User: The target is a bacterial thioesterase domain-containing protein.

Target sequence: MEQQDKFARLLGIKLEAASPGYARASLTVRPDMLNAVQVTQGGVTFTLADFAFAVASNSHGITSLALSTQLSFPGTSREGDRLIAEAREENSTKRTGLYTVEVRTAEGRLVGLFSGTVFRRSDLVADWMEKNADPGG

Starting nanobody, numbered sequentially along the chain: EVQLVESGGGLVQPGRSLTLSCAASGFAVSNFPVGWYRQAPGKQRELVAAIGDGSTTYADSVKGRFTISRDNAKNSIYLQMNSLRPEDTALYYCARLIFARYYYYPMYWGQGTQVTVSS

Predicted structure:
Amino acid sequence: MEQQDKFARLLGIKLEAASPGYARASLTVRPDMLNAVQVTQGGVTFTLADFAFAVASNSHGITSLALSTQLSFPGTSREGDRLIAEAREENSTKRTGLYTVEVRTAEGRLVGLFSGTVFRRSDLVADWMEKNADPGG
Amino acid sequence: EVQLVESGGGLVQPGRSLTLSCAASGFAVSNFPVGWYRQAPGKQRELVAAIGDGSTTYADSVKGRFTISRDNAKNSIYLQMNSLRPEDTALYYCARLIFARYYYYPMYWGQGTQVTVSS
Repeated sequence: MEQQDKFARLLGIKLEAASPGYARASLTVRPDMLNAVQVTQGGVTFTLADFAFAVASNSHGITSLALSTQLSFPGTSREGDRLIAEAREENSTKRTGLYTVEVRTAEGRLVGLFSGTVFRRSDLVADWMEKNADPGG
Repeated sequence: EVQLVESGGGLVQPGRSLTLSCAASGFAVSNFPVGWYRQAPGKQRELVAAIGDGSTTYADSVKGRFTISRDNAKNSIYLQMNSLRPEDTALYYCARLIFARYYYYPMYWGQGTQVTVSS
């Protein structure tokens, strides 16, 4: 059995980069992703953002579970647009994390603004925090 | 800086065994999911085996033949490959992973070690 998120593969989502608290993912809008007025279905933009959020929020070696998510659509995209989602950690504690994801076209136009919170299991939180925290402050 | 250095690849006959090693630095292998990927010519990289928190995962094509392990004291990751087949020919990469949405995603890669299985 392939070890791959089948829905992400169906949408052509590619993980381009990941680092602690950060992820970048992309897809290219296909004709079958459009609504009746030829604009990208909001679910496509959401799924890309949610994918980047999941990777960024789990990047610390600990399991983080989504508590809430919200997406706003400040712009639209169309067939052929390359959408790039960048997830960034805004705040992190031992138990919680807050992330934003900006979804932009390759030209930089903002088409999605996503926020999400996670609950962290404590399995590896202390080790990550000690290793990756600023020891001087 | 995170570094992963694979070794142990080579040319072997079908049916034989090989052990791959991966020396990790910049993180403790006990604190992150880790795994092995391979890339055959003309194919995409595929996950071969992963160790997460309390569990191991194997590709169906290698289950029962390959075993992933790690040695926390040596900060190293191993892949024991038994009953090798020509289809196992690939460049093998060690990786530090993210586990999200029930799948593993590579975060850092090694440079790879070639395994060639042929007569």

All structures and changes in binding here come from a computational model, not from measurement.

What does the binder mutation R101H do?

Model: Arg101, in CDR3, forms salt bridges with the target's Asp5 and Asp50 and rests against Ala54. With histidine, predicted affinity falls, so the starting design remains the incumbent. The variant has no reliable pose, but a shorter, mostly uncharged side chain is probably a poor partner for the aspartates.

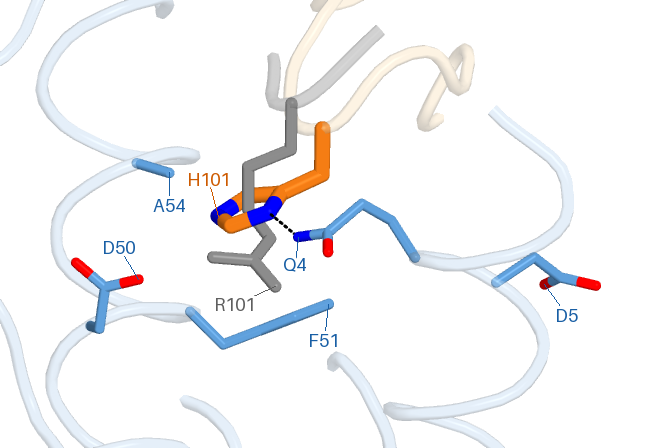
R101H, with the old side chain in gray, the new one in orange, and target residues including Asp5, Asp50 and Ala54 in blue. Throughout, dashed lines are the polar contacts of just the one model drawn; the text follows the consensus of the predictions, so the two can differ.

User: What about F32Y with M107Q?

Model: Phe32 in CDR1 lies against the target's His60, Gly61 and Trp128, while Met107 in CDR3 covers target Ala18, Ser19 and Pro20. Computed binding goes down sharply, and the binder's placement becomes uncertain. An added hydroxyl may crowd the first site, or a polar amide may suit the second poorly; the effects cannot be separated.

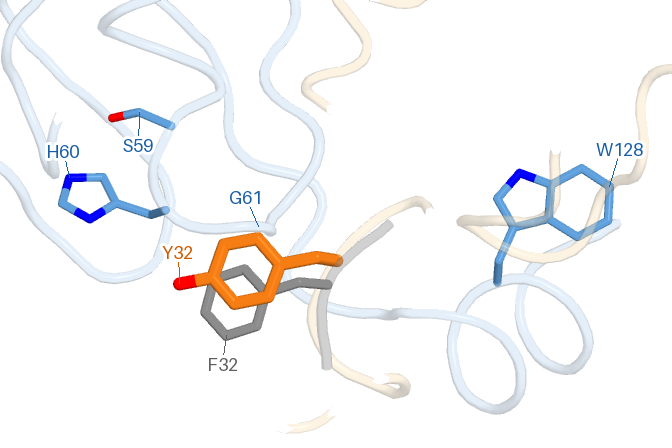
F32Y beside target Ser59, His60, Gly61 and Trp128.

User: And Y104L?

Model: Tyr104 in CDR3 has no consistent contact with the target. Leucine brings a large predicted loss, with no dependable pose. The contacts do not explain this, though the tyrosine might support the shape of the loop.

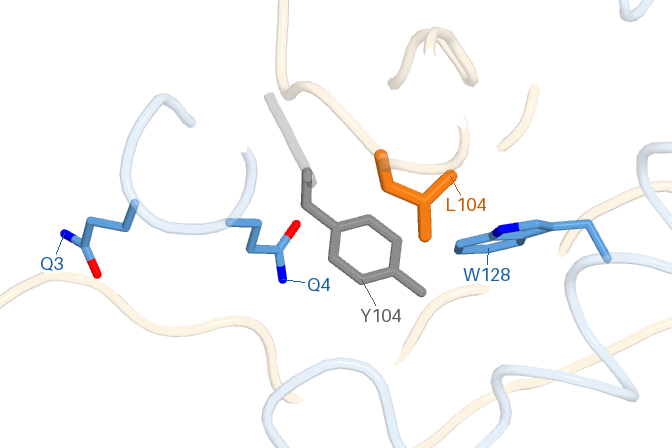
Y104L with target Gln3, Gln4 and Trp128.

User: How do F32A and D53G fare together?

Model: Binder Phe32 touches the target's His60, Gly61 and Trp128, and Asp53 in CDR2 has no stable partner. This variant is predicted to bind more tightly and becomes the incumbent. Ala32 makes no lasting contact, and Gly53 only grazes target Ala126. The binder shifts, however: its Arg96 now hydrogen-bonds to the backbone of target Ser59, and its Phe99 meets target Met129. Removing bulk or charge may let CDR3 settle better, though neither mutation can take the credit alone.

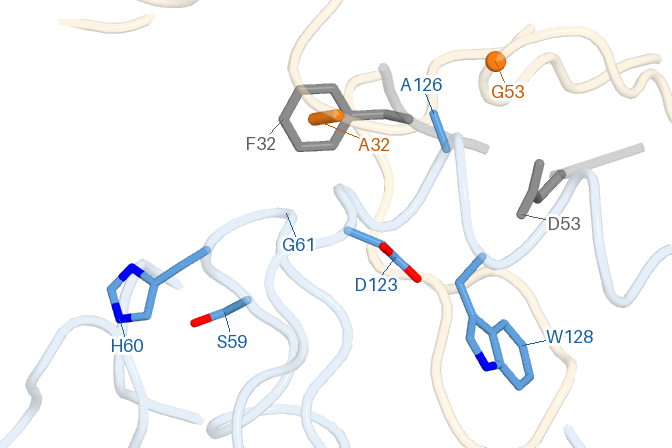
F32A and D53G with target residues including His60, Gly61, Ala126 and Trp128.

User: What happens with Y102P and Y105R?

Model: In the new incumbent's CDR3, Tyr102 leans on target Trp128, and Tyr105 on target Leu15 and Phe51. The pair is predicted to be strongly deleterious, and no clear pose emerges. Proline could distort the loop, and arginine would bring a charge to a hydrophobic patch.

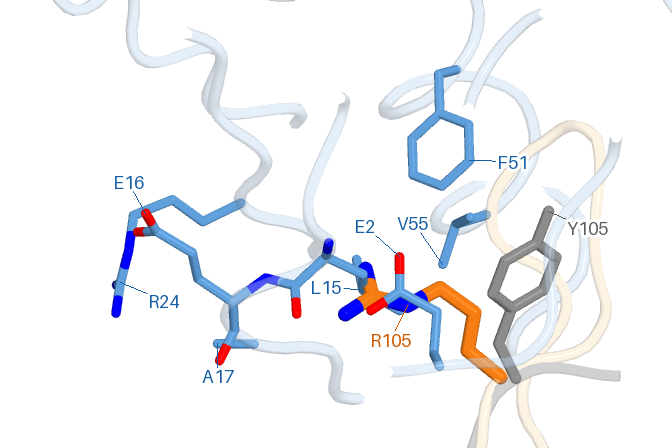
Y105R, overlaid on the incumbent's pose, with target residues including Leu15, Phe51 and Val55.

User: And Y102G with M107L?

Model: The binder's Tyr102 contacts target Trp128, and its Met107 contacts target Ser19 and Ser59. Computed binding goes down. Gly102 has no steady partner, Leu107 sits on target Ala18 and Ser19, and binder Tyr105 gains a hydrogen bond to target Asp5. The cost may lie in the lost aromatic contact or in branched leucine failing to reach Ser59.

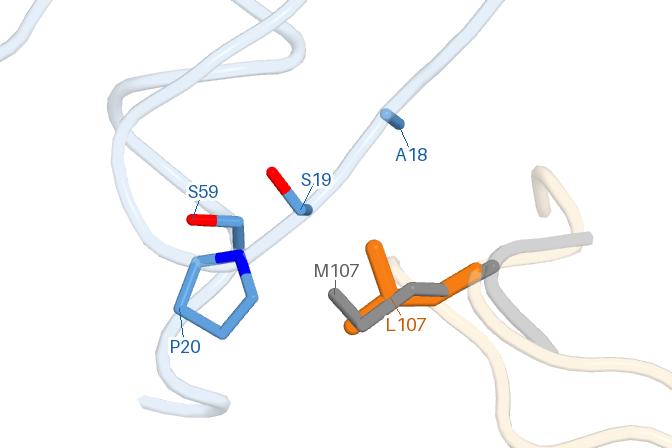
M107L with target Ala18, Ser19, Pro20 and Ser59.

User: What does G53Y do?

Model: Binder Gly53 lightly touches target Ala126. The variant is predicted to bind more weakly. Tyr53 hydrogen-bonds to the backbone of target Gly61, and binder Tyr105 to target Asp5, but the pose moves and binder Arg96 loses its bond to target Ser59. The ring may push the binder into a poorer position, for which the new hydrogen bonds do not compensate.

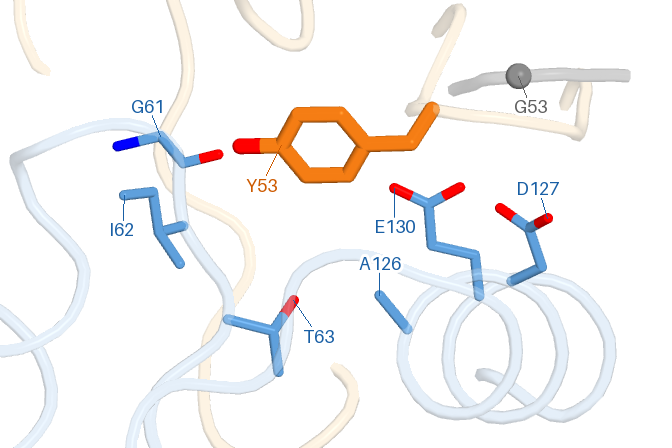
G53Y among target residues including Gly61 and Ala126.

User: How about R96K?

Model: Arg96 in CDR3 donates a hydrogen bond to the backbone of target Ser59. Predicted affinity falls steeply with lysine, and the complex cannot be modelled with confidence. Since the charge is retained, arginine's reach or its flat guanidinium group probably matters.

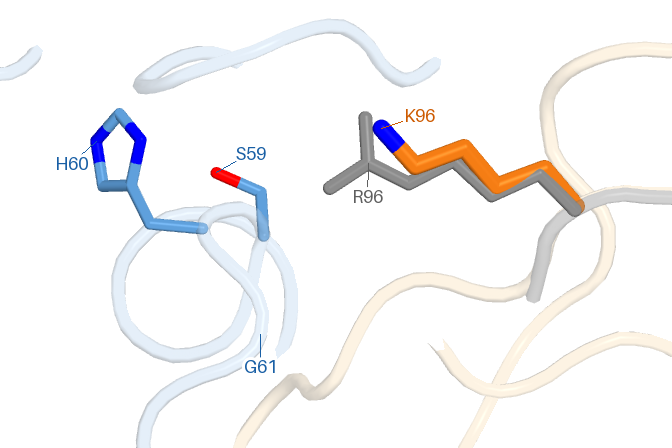
R96K, overlaid on the incumbent's pose, near target Ser59, His60 and Gly61.

User: And A32G?

Model: Binder Ala32 makes no persistent target contact. Glycine gives a predicted gain and is carried forward along with Gly53. Gly32 just brushes target Gly61, and binder Tyr108 picks up target Ser19, while binder Arg96 loses its hydrogen bond to target Ser59. Glycine's small size or flexibility may ease the fit against this target loop.

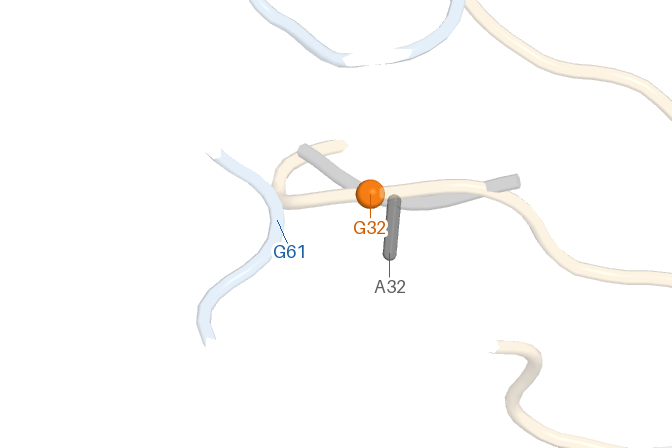
A32G next to target Gly61.

User: What comes of Y104W?

Model: Binder Tyr104 now skims the target's Gln3 and Met129. Computed binding goes far down, and the pose is unresolved. Such light contacts hardly account for that. With both leucine and tryptophan disfavored, the position may need tyrosine's particular size or its hydroxyl.

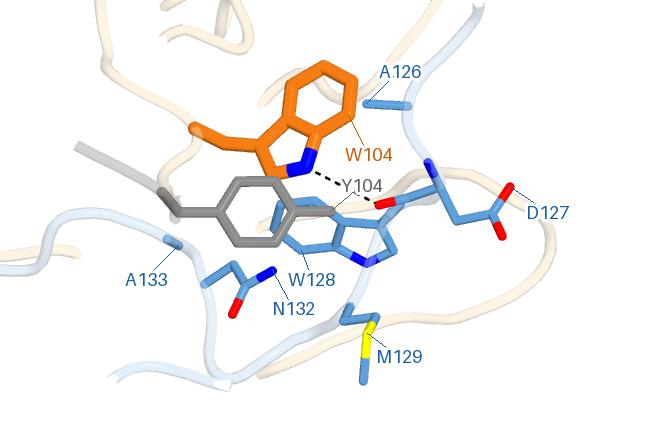
Y104W with target residues including Trp128 and Met129.

User: What about Y105L with M107Q?

Model: Binder Tyr105 nestles against target Leu15, Phe51 and Val55, and binder Met107 spans target Ala18, Ser19, Pro20 and Ser59. The result is a large predicted loss, without a trustworthy pose. Leucine may cover the hydrophobic patch less fully than a ring, and glutamine may be too polar to replace methionine. Both variants containing M107Q fare badly, but neither isolates it.

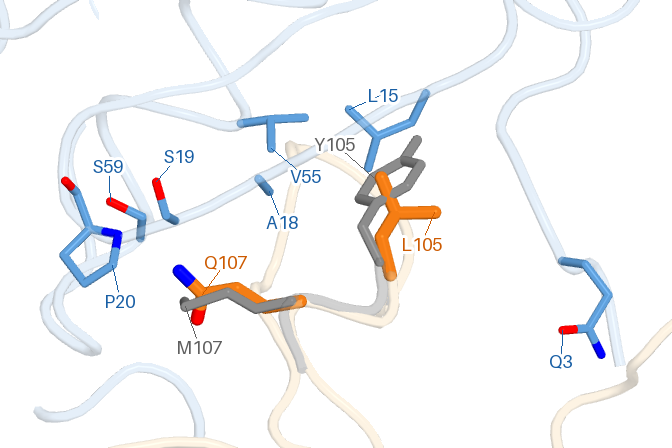
Y105L and M107Q, overlaid on the incumbent's pose, with target residues including Leu15, Ser19, Pro20 and Val55.

User: And R101N?

Model: In the incumbent, Arg101 pairs with target Asp50 and lies against Ala54 on the same helix. Asparagine is predicted to be deleterious. It scarcely reaches Ala54, the salt bridge is gone, and binder Tyr105 loses target Val55. As with histidine, the likely problem is a lack of length and positive charge.

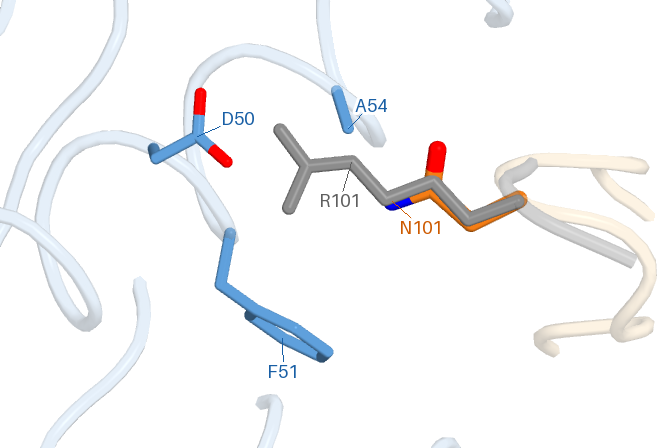
R101N with target Asp50, Phe51 and Ala54.

User: How does T57W fare?

Model: Thr57 in CDR2 rests on target Met1. Predicted affinity falls. Trp57 contacts target Gln3 instead, binder Tyr104 gains a backbone hydrogen bond to that same residue, and binder Tyr105 bonds to target Asp5. These added contacts leave the loss unexplained, although a bulky ring may fit awkwardly beside the target's N-terminus.

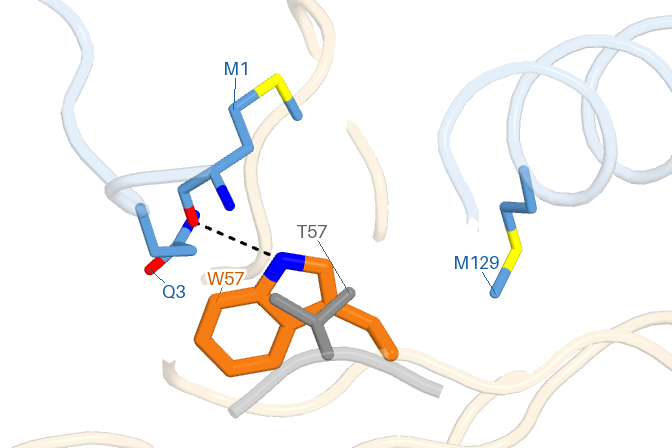
T57W with target Met1, Gln3 and Met129.

User: What do N31S and R101Y do together?

Model: Asn31 in CDR1 grazes target His60 and Gly61, while binder Arg101 engages target Asp50 and Ala54. This variant is predicted to bind much more weakly, and its placement is uncertain. Tyrosine cannot form the salt bridge, which fits the other Arg101 results, though Ser31 may contribute.

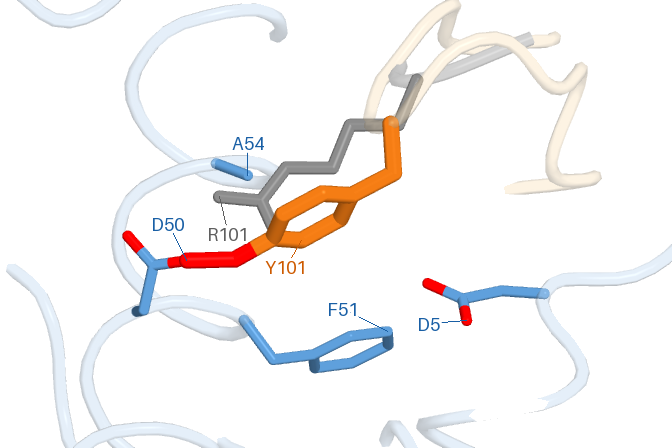
R101Y with target Asp5, Asp50, Phe51 and Ala54.

User: And N31E with G32S?

Model: Both binder residues lightly touch the target, Asn31 at His60 and Gly61, and Gly32 at Gly61. Computed binding goes down. Glu31 keeps those faint contacts, Ser32 has no steady partner, and binder Arg101 adds contact with target Phe51. A preference for glycine at position 32 would agree with A32G, but this pair alone cannot establish it.

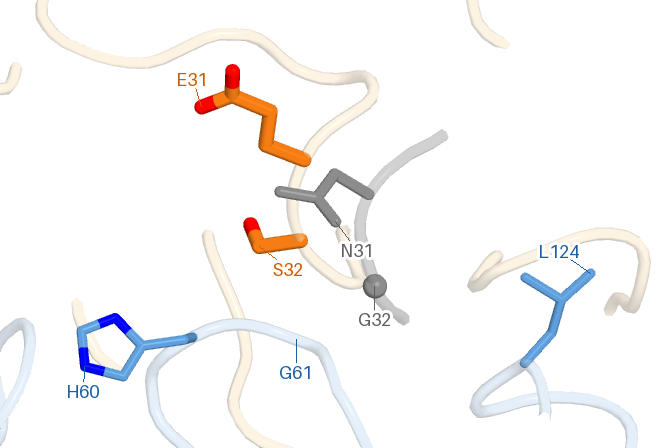
N31E and G32S with target His60, Gly61 and Leu124.

User: What about S55N with R101P?

Model: Ser55 in CDR2 has no regular target contact, whereas binder Arg101 holds target Asp50 and touches Ala54. The predicted loss is large, with no reliable pose to inspect. Proline removes the charge and restricts the backbone, making it the likelier cause, though Asn55 is not tested separately.

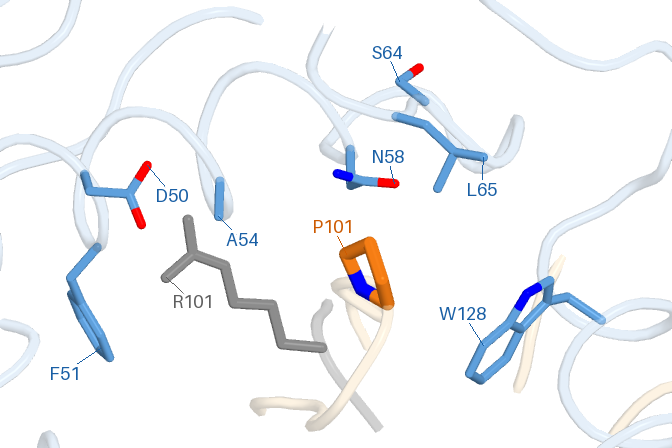
R101P among target residues including Asp50, Ala54 and Asn58.

User: How do N31E and Y102G fare?

Model: Binder Asn31 brushes target His60 and Gly61, and binder Tyr102 has no stable contact in this incumbent. Predicted affinity rises, and both mutations are kept. Glu31 retains the light contacts, Gly102 has no steady partner, and binder Tyr108 loses target Ser19, so the contacts do not explain the gain. Each mutation also appears in a losing pair, which suggests that G32S and M107L carry those losses, or that Tyr102 becomes dispensable once it leaves target Trp128.

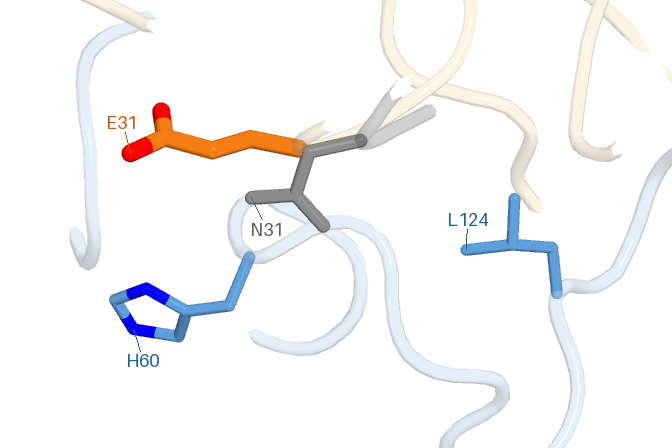
N31E with target His60 and Leu124.

User: And R96L?

Model: Binder Arg96 now only skims target Pro20 and Ser59. With leucine, the design is predicted to bind more weakly. Leu96 makes no lasting contact and the pose shifts, separating binder Ile98 from target Val55 and binder Met107 from target Ser59. Together with the lysine result, this suggests that arginine helps position the rest of CDR3.

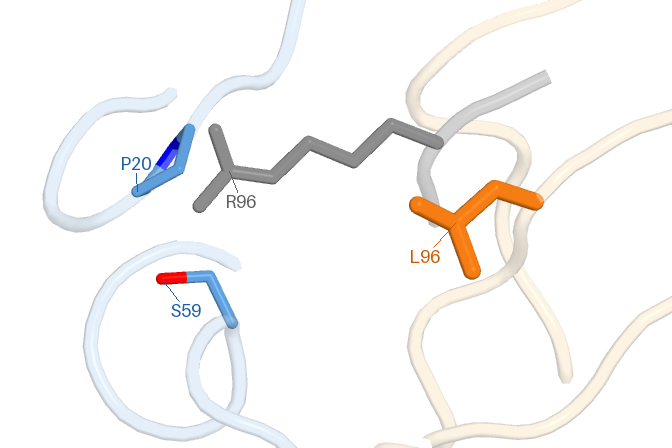
R96L with target Pro20 and Ser59.

User: Which design is best overall?

Model: It is the incumbent carrying N31E, F32G, D53G and Y102G. It is predicted to bind far more tightly than the start, with a confidently modelled interface.

Final sequence: EVQLVESGGGLVQPGRSLTLSCAASGFAVSEGPVGWYRQAPGKQRELVAAIGGGSTTYADSVKGRFTISRDNAKNSIYLQMNSLRPEDTALYYCARLIFARGYYYPMYWGQGTQVTVSS

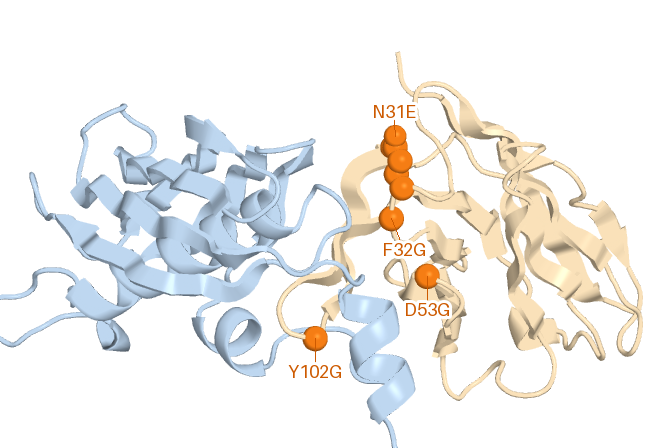
The whole final complex, with the target in pale blue, the binder in pale orange, and side chains that differ from the start as orange spheres.

User: What does this target want from a binder?

Model: The predictions favor an interface carried by CDR3. Position 101 calls for a long, positive arginine to pair with target Asp50. An aromatic Tyr105 suits the target's hydrophobic Leu15, Phe51 and Val55, and a flexible, nonpolar Met107 suits its Ala18, Ser19, Pro20 and Ser59, though both preferences rest on paired mutations. Binder Arg96 and Tyr104 are worth keeping despite their sparse contacts.

Other contacts are modelled but never probed by mutation. The binder's Ile98 and Ala100 lie along the target helix around Asn58, its Phe99 meets target Ala126, and its Tyr103 meets target Glu2, Gln4 and Asp5. Framework Leu47 and Asp60 hold the target's N-terminus.

Around this core, the predictions favor small binder residues: glycine at 32 and 53, and threonine over tryptophan at 57. Gly102 is favored in combination with Glu31. They argue against adding bulk at these edges, giving up the salt bridge, or putting charged or strongly polar side chains at 105 and 107.